Target, a halobacterial output domain-containing protein from Salinarchaeum (possibly one domain of it): MGDNGATPASVRVVRSLADAQGMDPSELTFRLGDVIDTDALDAMAAHDGNGWELSFEVEDHEVRVVPGEPIVVDGTEYH

Starting binder, a nanobody (VHH): QVQLQESGGGLVQAGGSLRLSCTASGRTVSDLAIGWFRQAPGKDREFVAAINWNVRLIDNAGSVKGRFTISRDNAKNTVYLQMNSLKPEDTAVYYCAATDRILSFDPEEYDYWGQGTQVTVSS

Structure prediction before any mutation:
């Protein structure tokens, strides 16, 4: 259990991508805001209507976001 | 000015598959958010899926879970909705819609609409 409801989806995505690459988030060379509207992502992920699935690719990684579930990068869950 | 043309609808038996196409003219689909909506008789339009240059969003709620996917072919300026394992409750007119704003669930946020293509799923 965590406080994932308080942590924006965009922040969780960046952390997950860094973890998938064995990096600290400050070492990432891409900026998530250059490839996706992070305000829209956070708003959609916070929506009460369960069952949405959002996916995108960044730097050859596939990211999948389902509200209320862990972020998935290249098929691996990140908590 | 954007014009949208849907195709690929028709009659299919339950369990079957259809691929709907939404071909745009006037603008490149990768510069737009393109959404699919459907409207069954006597009901309001409901969101099905949307795509922009990088992001795909699918309504996976309820009985739709895992059955639909959305994709884009930039060379053909076309967005596709792949519908698998079709059920009679999927019977509806399917519309594609476009906006140059943020990708949205709300049909009122879309400025351009196709004329729709009928999908009928028989039991």

The site has a helical side, running from target Val35 to Met44, and a strand that includes target Trp52 to Glu57. Residues are numbered sequentially along each chain, not by an antibody scheme. All structures and binding effects here are computed estimates that experiments would have to confirm.

The starting binder relies mainly on CDR2. Its Arg56 and Ile58, with framework Asn60, pair backbone to backbone with target Ser55, Glu53 and Gly51, respectively. Binder Trp53, Val55 and Leu57 supply nonpolar contacts, while CDR3 contributes Ile102 and Phe105. Each step makes substitutions in the parent sequence, the best binder so far, and is judged against it.

## Step 1: Ile58Thr

Should Ile58Thr be made, recognition of the target is predicted to continue essentially unaltered. This CDR2 position holds target Glu53 through a backbone hydrogen bond, which threonine makes just as isoleucine does. Binder Asn60 loses its hydrogen bond to the same glutamate, at no evident cost. The parent sequence stays as it is.

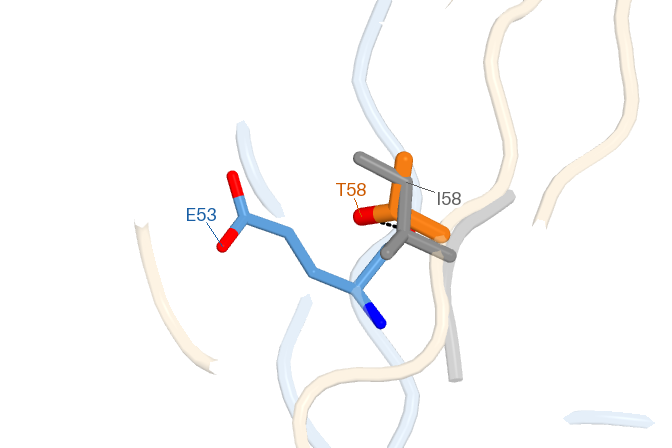
Ile58Thr beside target Glu53, with the old side chain gray, the new one orange and target residues blue, as in all the close-ups. Each close-up shows one of several predicted models, with close polar atoms joined by dashes; some don't hold up in repeat predictions, and the text doesn't count them.

## Step 2: Val55Leu, Arg56Lys and Ile102Ala

In the event of Val55Leu, Arg56Lys and Ile102Ala together, predicted affinity stays about level. Binder Leu55 keeps valine's contact with target Ile36 and also reaches target Leu54 and Phe56. Lysine preserves the backbone pairing with target Ser55 but loses arginine's additional hydrogen bond, and alanine only grazes target Asp37, where isoleucine rested. Gains and losses may cancel; none of the three is kept.

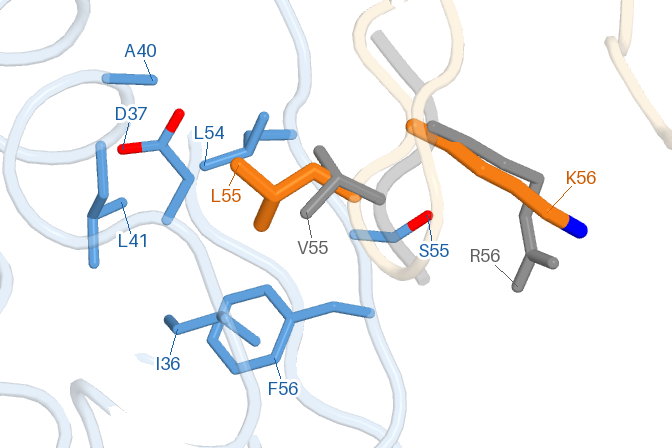
Val55Leu and Arg56Lys with target Ile36, Leu54, Ser55 and Phe56.

## Step 3: Asn54Arg

Asn54Arg: no real change in predicted binding. The CDR2 asparagine hydrogen-bonds to the backbone of target Glu57, whereas arginine lies against target Val35. The exchange appears roughly even, and the parent sequence keeps asparagine.

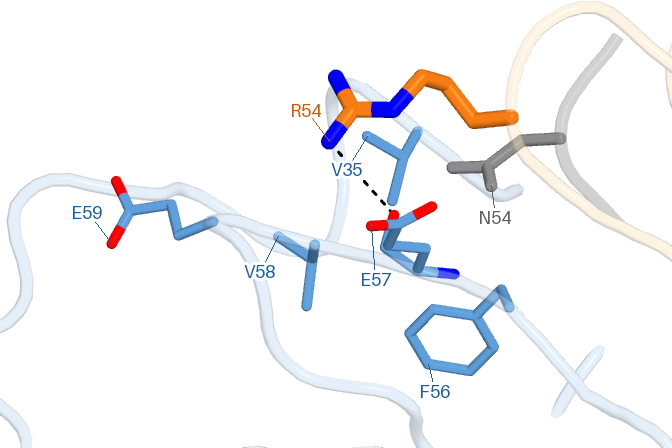
Asn54Arg near target Val35, Phe56 and Glu57.

## Step 4: Arg56Gly

The Arg56Gly variant is predicted to bind the target worse. Arginine engages target Ser55 through both backbone pairing and a further hydrogen bond; with glycine, the binder cannot be placed reliably. Glycine removes the side chain and frees the backbone, which may loosen the strand pairing. It is not adopted.

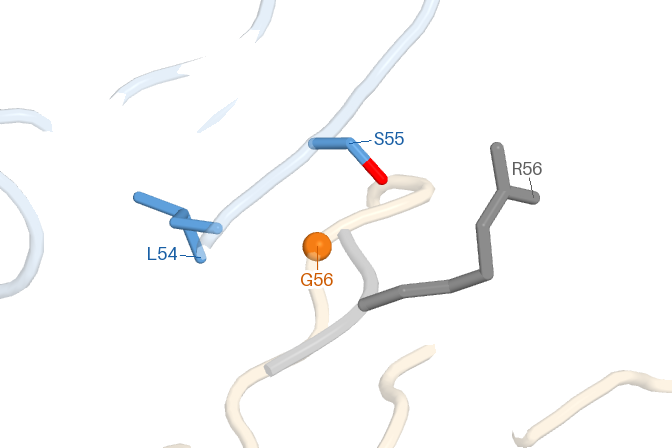
Arg56Gly laid onto the parent's pose, beside target Leu54 and Ser55.

## Step 5: Asn54Thr, Arg56Phe and Ile102Val

Model output for Asn54Thr, Arg56Phe and Ile102Val: impaired binding to the target. The original residues touch target Glu57, Ser55 and Asp37, respectively, but the variant has no dependable pose to compare. Losing binder Arg56 is a plausible cause, given step 4, although the three effects cannot be separated. All are discarded.

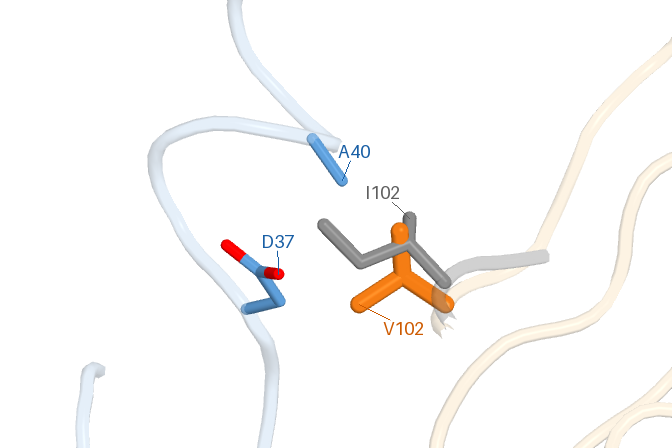
Ile102Val superimposed on the parent's pose, with target Asp37 and Ala40.

## Step 6: Arg56Tyr, Leu57Lys and Ile58Lys

Arg56Tyr, Leu57Lys and Ile58Lys together weaken predicted binding. They rewrite the CDR2 stretch that runs along the target strand, and the modelled placement becomes uncertain. Besides removing the arginine, they put a charge where binder Leu57 meets the nonpolar Met44 and Leu54 of the target. Either could be costly, and the parent sequence stands.

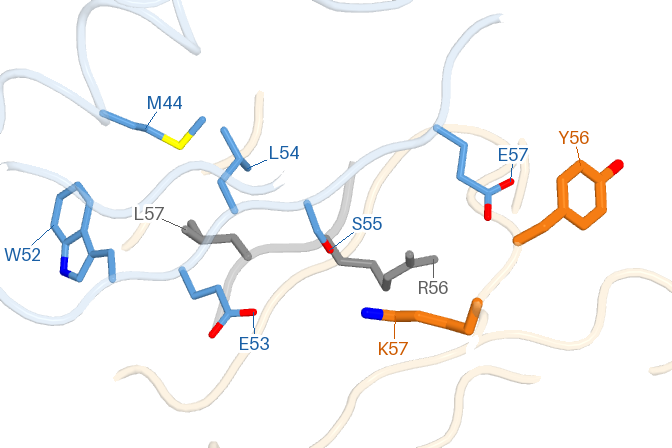
Arg56Tyr and Leu57Lys laid onto the parent's pose, with target Met44, Leu54 and Ser55.

## Step 7: Asn54Ser, Arg56Gly and Ile102Leu

Should Asn54Ser, Arg56Gly and Ile102Leu be combined, recognition of the target is expected to deteriorate. No trustworthy pose shows what becomes of the contacts with target Glu57, Ser55 and Asp37. Arg56Gly is unfavorable by itself, so this result says little about its companions. The set is dropped.

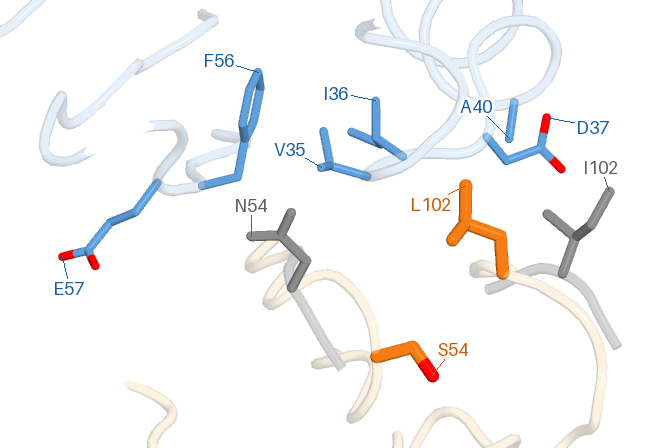
Ile102Leu and Asn54Ser overlaid on the parent's pose, near target Asp37, Ala40 and Glu57.

## Step 8: Val55Leu

In the event of Val55Leu alone, affinity for the target is predicted to increase. Valine touches target Ile36, while leucine meets Ala40 on the target's helix and Phe56 on its strand. The longer side chain probably fills the nonpolar space between them better, a benefit the other substitutions in step 2 may have masked. Leu55 enters the parent sequence.

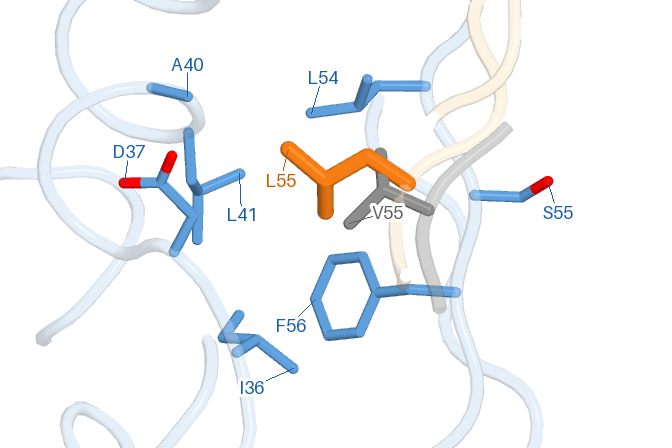
Val55Leu among target Ile36, Ala40, Leu41 and Phe56.

## Step 9: Asn54Ser

Asn54Ser: a much better predicted binder. In the current parent sequence, Asn54 rests against target Ile36. Serine keeps that contact and adds a hydrogen bond to the backbone of target Asp37. Nearby, binder Asn52 gains a hydrogen bond to that aspartate, and binder Leu55 now reaches target Asp37 and Leu41. The small polar side chain seems to let the whole loop settle closer. Ser54 is carried forward.

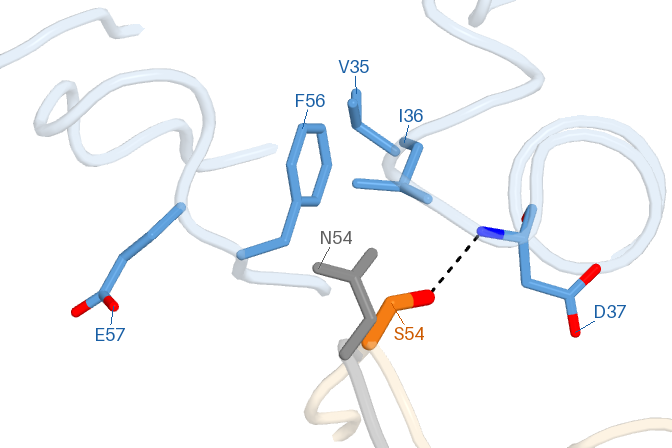
Asn54Ser beside target Val35, Ile36 and Asp37.

## Step 10: Phe105Thr

The Phe105Thr variant is expected to bind the target far worse. The CDR3 phenylalanine covers target Met44, His47 and Trp52, all good partners for an aromatic ring. Threonine is much smaller, and no reliable complex emerges. In this parent sequence the ring appears to be an important support, and it stays.

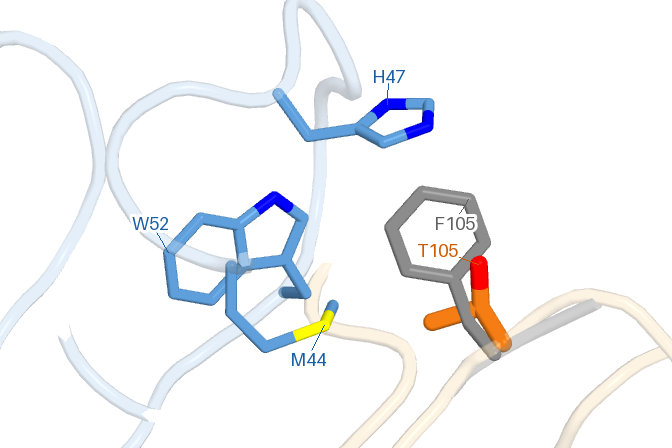
Phe105Thr laid onto the parent's pose, with target Met44, His47 and Trp52.

## Step 11: Arg56Trp

Model output for Arg56Trp: impaired binding to the target. Tryptophan retains the backbone pairing with target Ser55 and leans against target Ser55 and Phe56, but arginine's extra hydrogen bond disappears. Added bulk seems a poor replacement for a polar, positive group on this acidic target. Arginine remains.

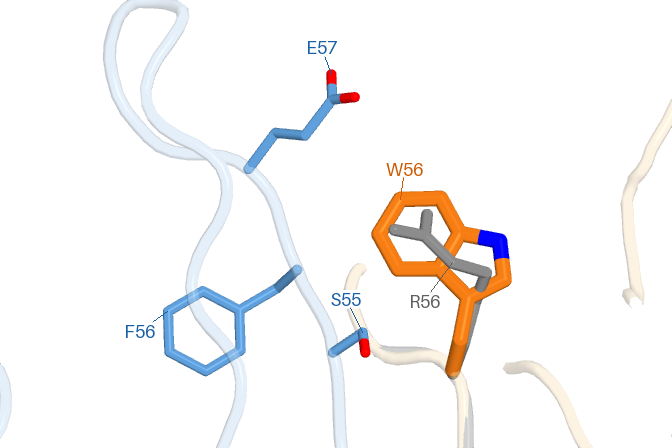
Arg56Trp alongside target Ser55, Phe56 and Glu57.

## Step 12: Arg56Met

Arg56Met weakens predicted binding to the target. Methionine also keeps the backbone pairing and touches target Ser55, yet lacks the additional hydrogen bond. Because it is long and flexible like arginine, the result suggests that the charged, hydrogen-bonding tip matters more than shape. The parent sequence is unchanged.

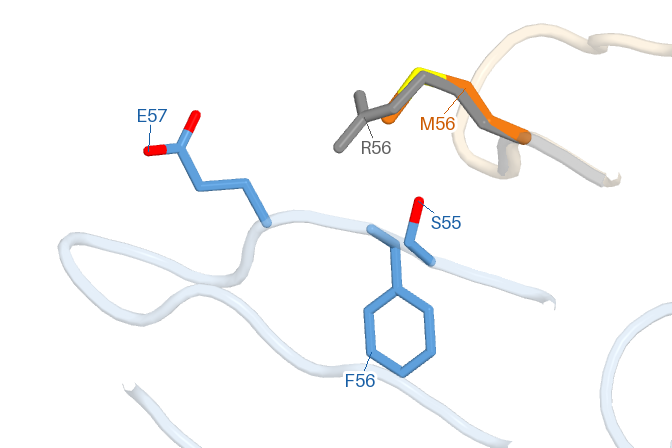
Arg56Met alongside target Ser55, Phe56 and Glu57.

## Step 13: Trp53Arg

Should Trp53Arg be made, recognition of the target is predicted to deteriorate. The CDR2 tryptophan spreads over target Val35, Ile36 and Asp37, whereas arginine finds no lasting partner, despite the nearby negative charge. Binder Asn52 and Leu55 also lose their contacts with target Asp37. The broad ring probably steadies its neighbors, and it is retained.

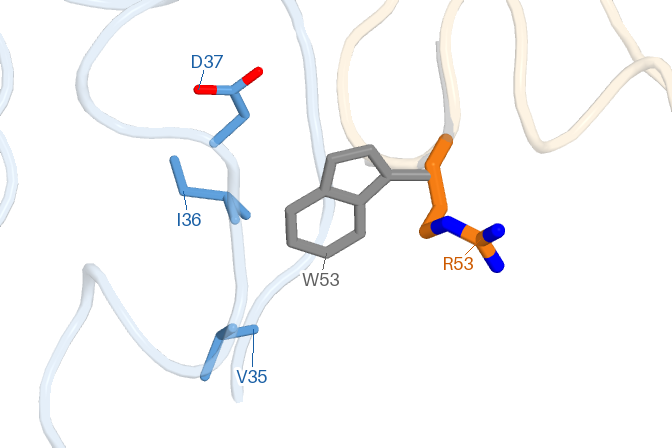
Trp53Arg near target Val35, Ile36 and Asp37.

## Step 14: Trp53Phe, Ser54Asn and Ser104Gly

In the event of Trp53Phe, Ser54Asn and Ser104Gly, predicted affinity falls sharply. Phenylalanine makes no stable contact, and asparagine only brushes the target, losing serine's bond to the backbone of target Asp37. Binder Asn52 lets go of that aspartate, and binder Leu55 of both it and target Ile36. CDR3 position 104 merely skims target Met44 before and after, though binder Leu103 gains contact there. The two CDR2 changes, one of which reverses step 9, are the likelier causes. Nothing is kept.

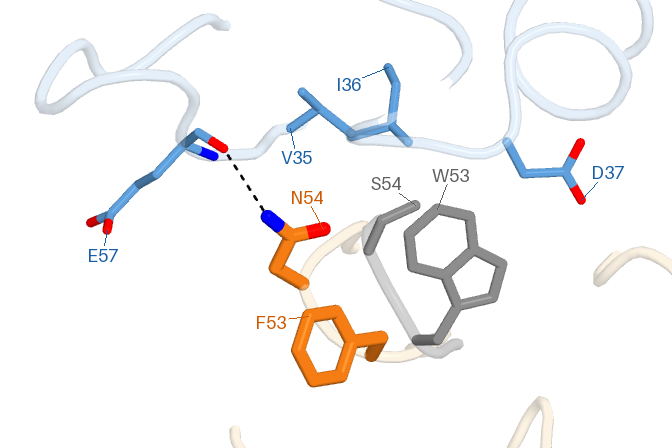
Ser54Asn and Trp53Phe with target Val35, Ile36, Asp37 and Glu57.

## Step 15: Ile58Thr, Ile102Leu and Phe105Thr

Ile58Thr, Ile102Leu and Phe105Thr: a better predicted binder. Binder Thr58 preserves the backbone bond to target Glu53. Binder Leu102 keeps isoleucine's contact with target Ala40 and extends along the helix to Asp39. Binder Thr105 gives up the ring's contacts and scarcely reaches target Met44.

Phe105Thr alone is very damaging in this same parent sequence, so its effect evidently depends on its companions. The contacts do not explain the reversal, and no single substitution can take the credit. All three are carried forward.

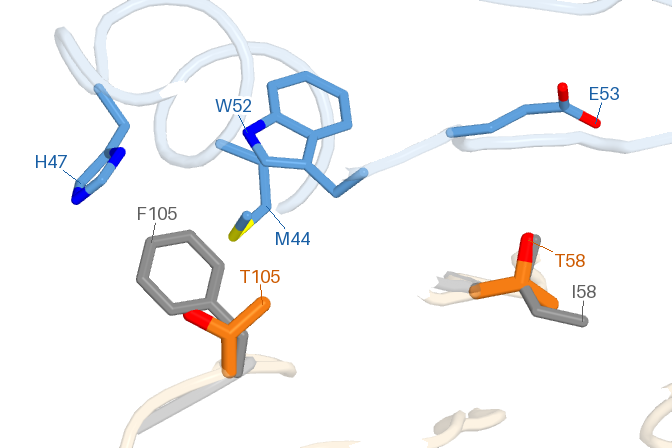
Phe105Thr and Ile58Thr with target Met44, His47, Trp52 and Glu53.

## Step 16: Leu55Asn, Leu57Phe and Asp59Ser

The variant with Leu55Asn, Leu57Phe and Asp59Ser is predicted to bind far worse. Binder Leu55 nestles among target Ile36, Asp37, Ala40, Leu41, Leu54 and Phe56, and binder Leu57 against target Met44, Trp52 and Leu54. Binder Asp59 only grazes target Gly51. The variant has no credible pose. A polar amide in the first pocket or a bulky ring in the second could be responsible, and the set is discarded.

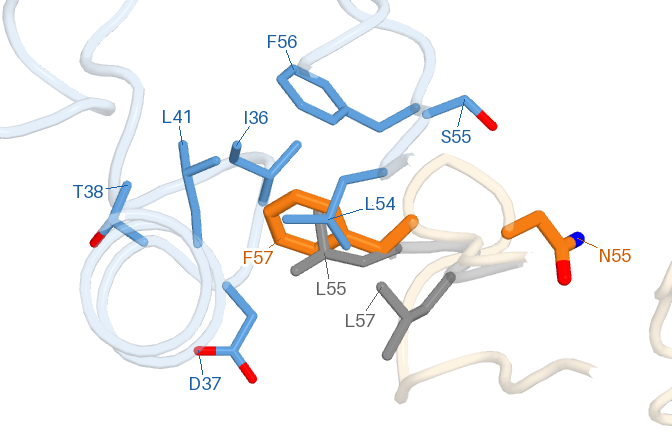
Leu57Phe and Leu55Asn laid onto the parent's pose, with target Ile36, Leu41, Leu54 and Phe56.

## Step 17: Leu55Glu

Model output for Leu55Glu: severely impaired binding to the target. The leucine's pocket is largely nonpolar, and with glutamate the binder's placement is unresolved. Burying a carboxylate means stripping away its water, and target Asp37 would probably repel it as well. Leucine stays.

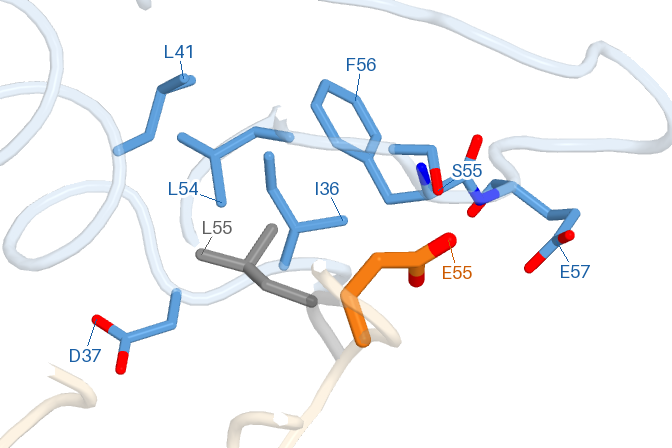
Leu55Glu superimposed on the parent's pose, among target Ile36, Asp37, Leu41 and Phe56.

## Step 18: Leu55Val

Leu55Val greatly weakens predicted binding. Valine touches only target Val35 and Leu54, and the binder shifts. Binder Asn52 trades target Asp37 for the backbone of target Val35, and binder Trp53 leaves target Ile36 and Asp37. New contacts, from binder Ser54 to target Val35 and binder Leu102 to target Asp34, do not compensate. Nonpolar character alone seems insufficient without leucine's reach, so the parent sequence is kept.

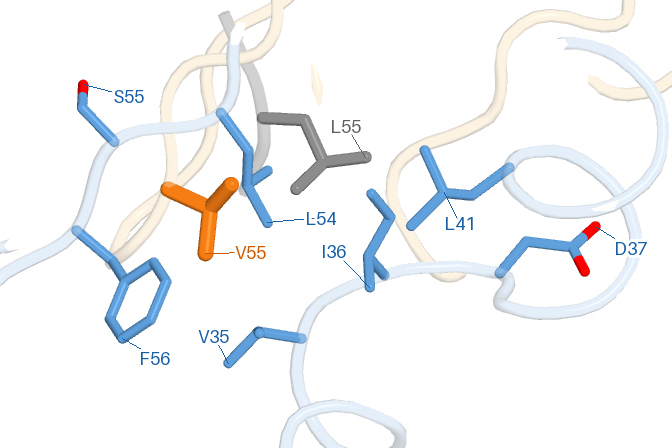
Leu55Val with target Val35, Ile36, Leu54 and Phe56.

## Step 19: Leu57Asp

Should Leu57Asp be made, recognition of the target is expected to deteriorate greatly. Leucine lies against target Met44, Trp52 and Leu54; with aspartate, no convincing pose is found. A short, charged side chain probably cannot cover this greasy patch, in keeping with the lysine variant of step 6. The substitution is not adopted.

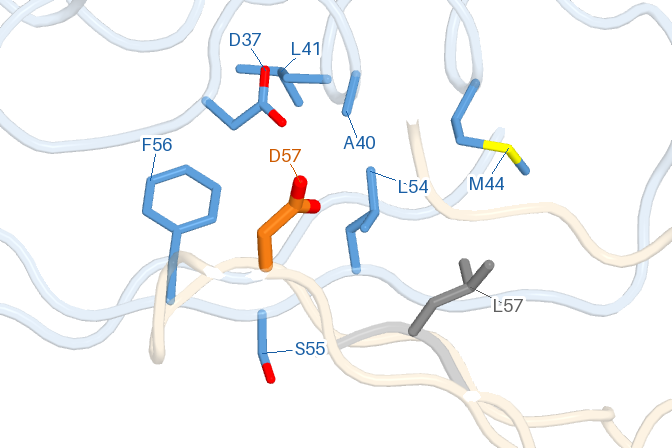
Leu57Asp laid onto the parent's pose, near target Leu41, Met44 and Leu54.

## What the predictions favor

The best design overall comes from step 15 and carries Asn54Ser, Val55Leu, Ile58Thr, Ile102Leu and Phe105Thr. It is predicted to bind far better than the starting nanobody, and its interface is modelled with confidence.

Final sequence: QVQLQESGGGLVQAGGSLRLSCTASGRTVSDLAIGWFRQAPGKDREFVAAINWSLRLTDNAGSVKGRFTISRDNAKNTVYLQMNSLKPEDTAVYYCAATDRLLSTDPEEYDYWGQGTQVTVSS

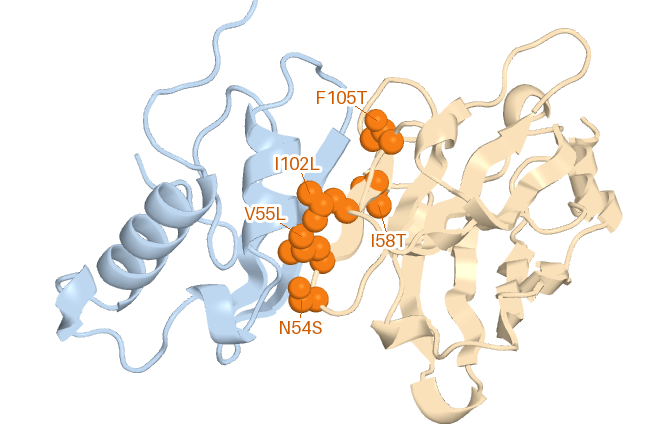
The whole final complex, with the target pale blue, the binder pale orange and side chains that differ from the start as orange spheres.

The predictions favor a CDR2 that pairs with the target's strand while filling the nonpolar space beside its helix. Binder positions 56, 58, 60 and 61 supply the backbone pairing, and position 58 accepts isoleucine or threonine. Arginine is preferred at 56, where in the final model it hydrogen-bonds to target Ser55 and forms salt bridges with target Glu57 and Glu62. Leucine suits both 55, between target Ile36, Leu41 and Phe56, and 57, against target Met44, Trp52 and Leu54.

Around target Val35 to Asp37, the favored binder residues are a broad tryptophan at 53, a small hydrogen-bonding serine at 54 and Asn52 bonded to the aspartate. In CDR3, Leu102 rests on the target's helix, and threonine at 105 is favored only together with Thr58 and Leu102.

The changes to avoid, by these predictions, are charge at binder positions 55 or 57, a shorter side chain at 55, glycine or nonpolar residues at 56, loss of the tryptophan at 53, and Phe105Thr on its own.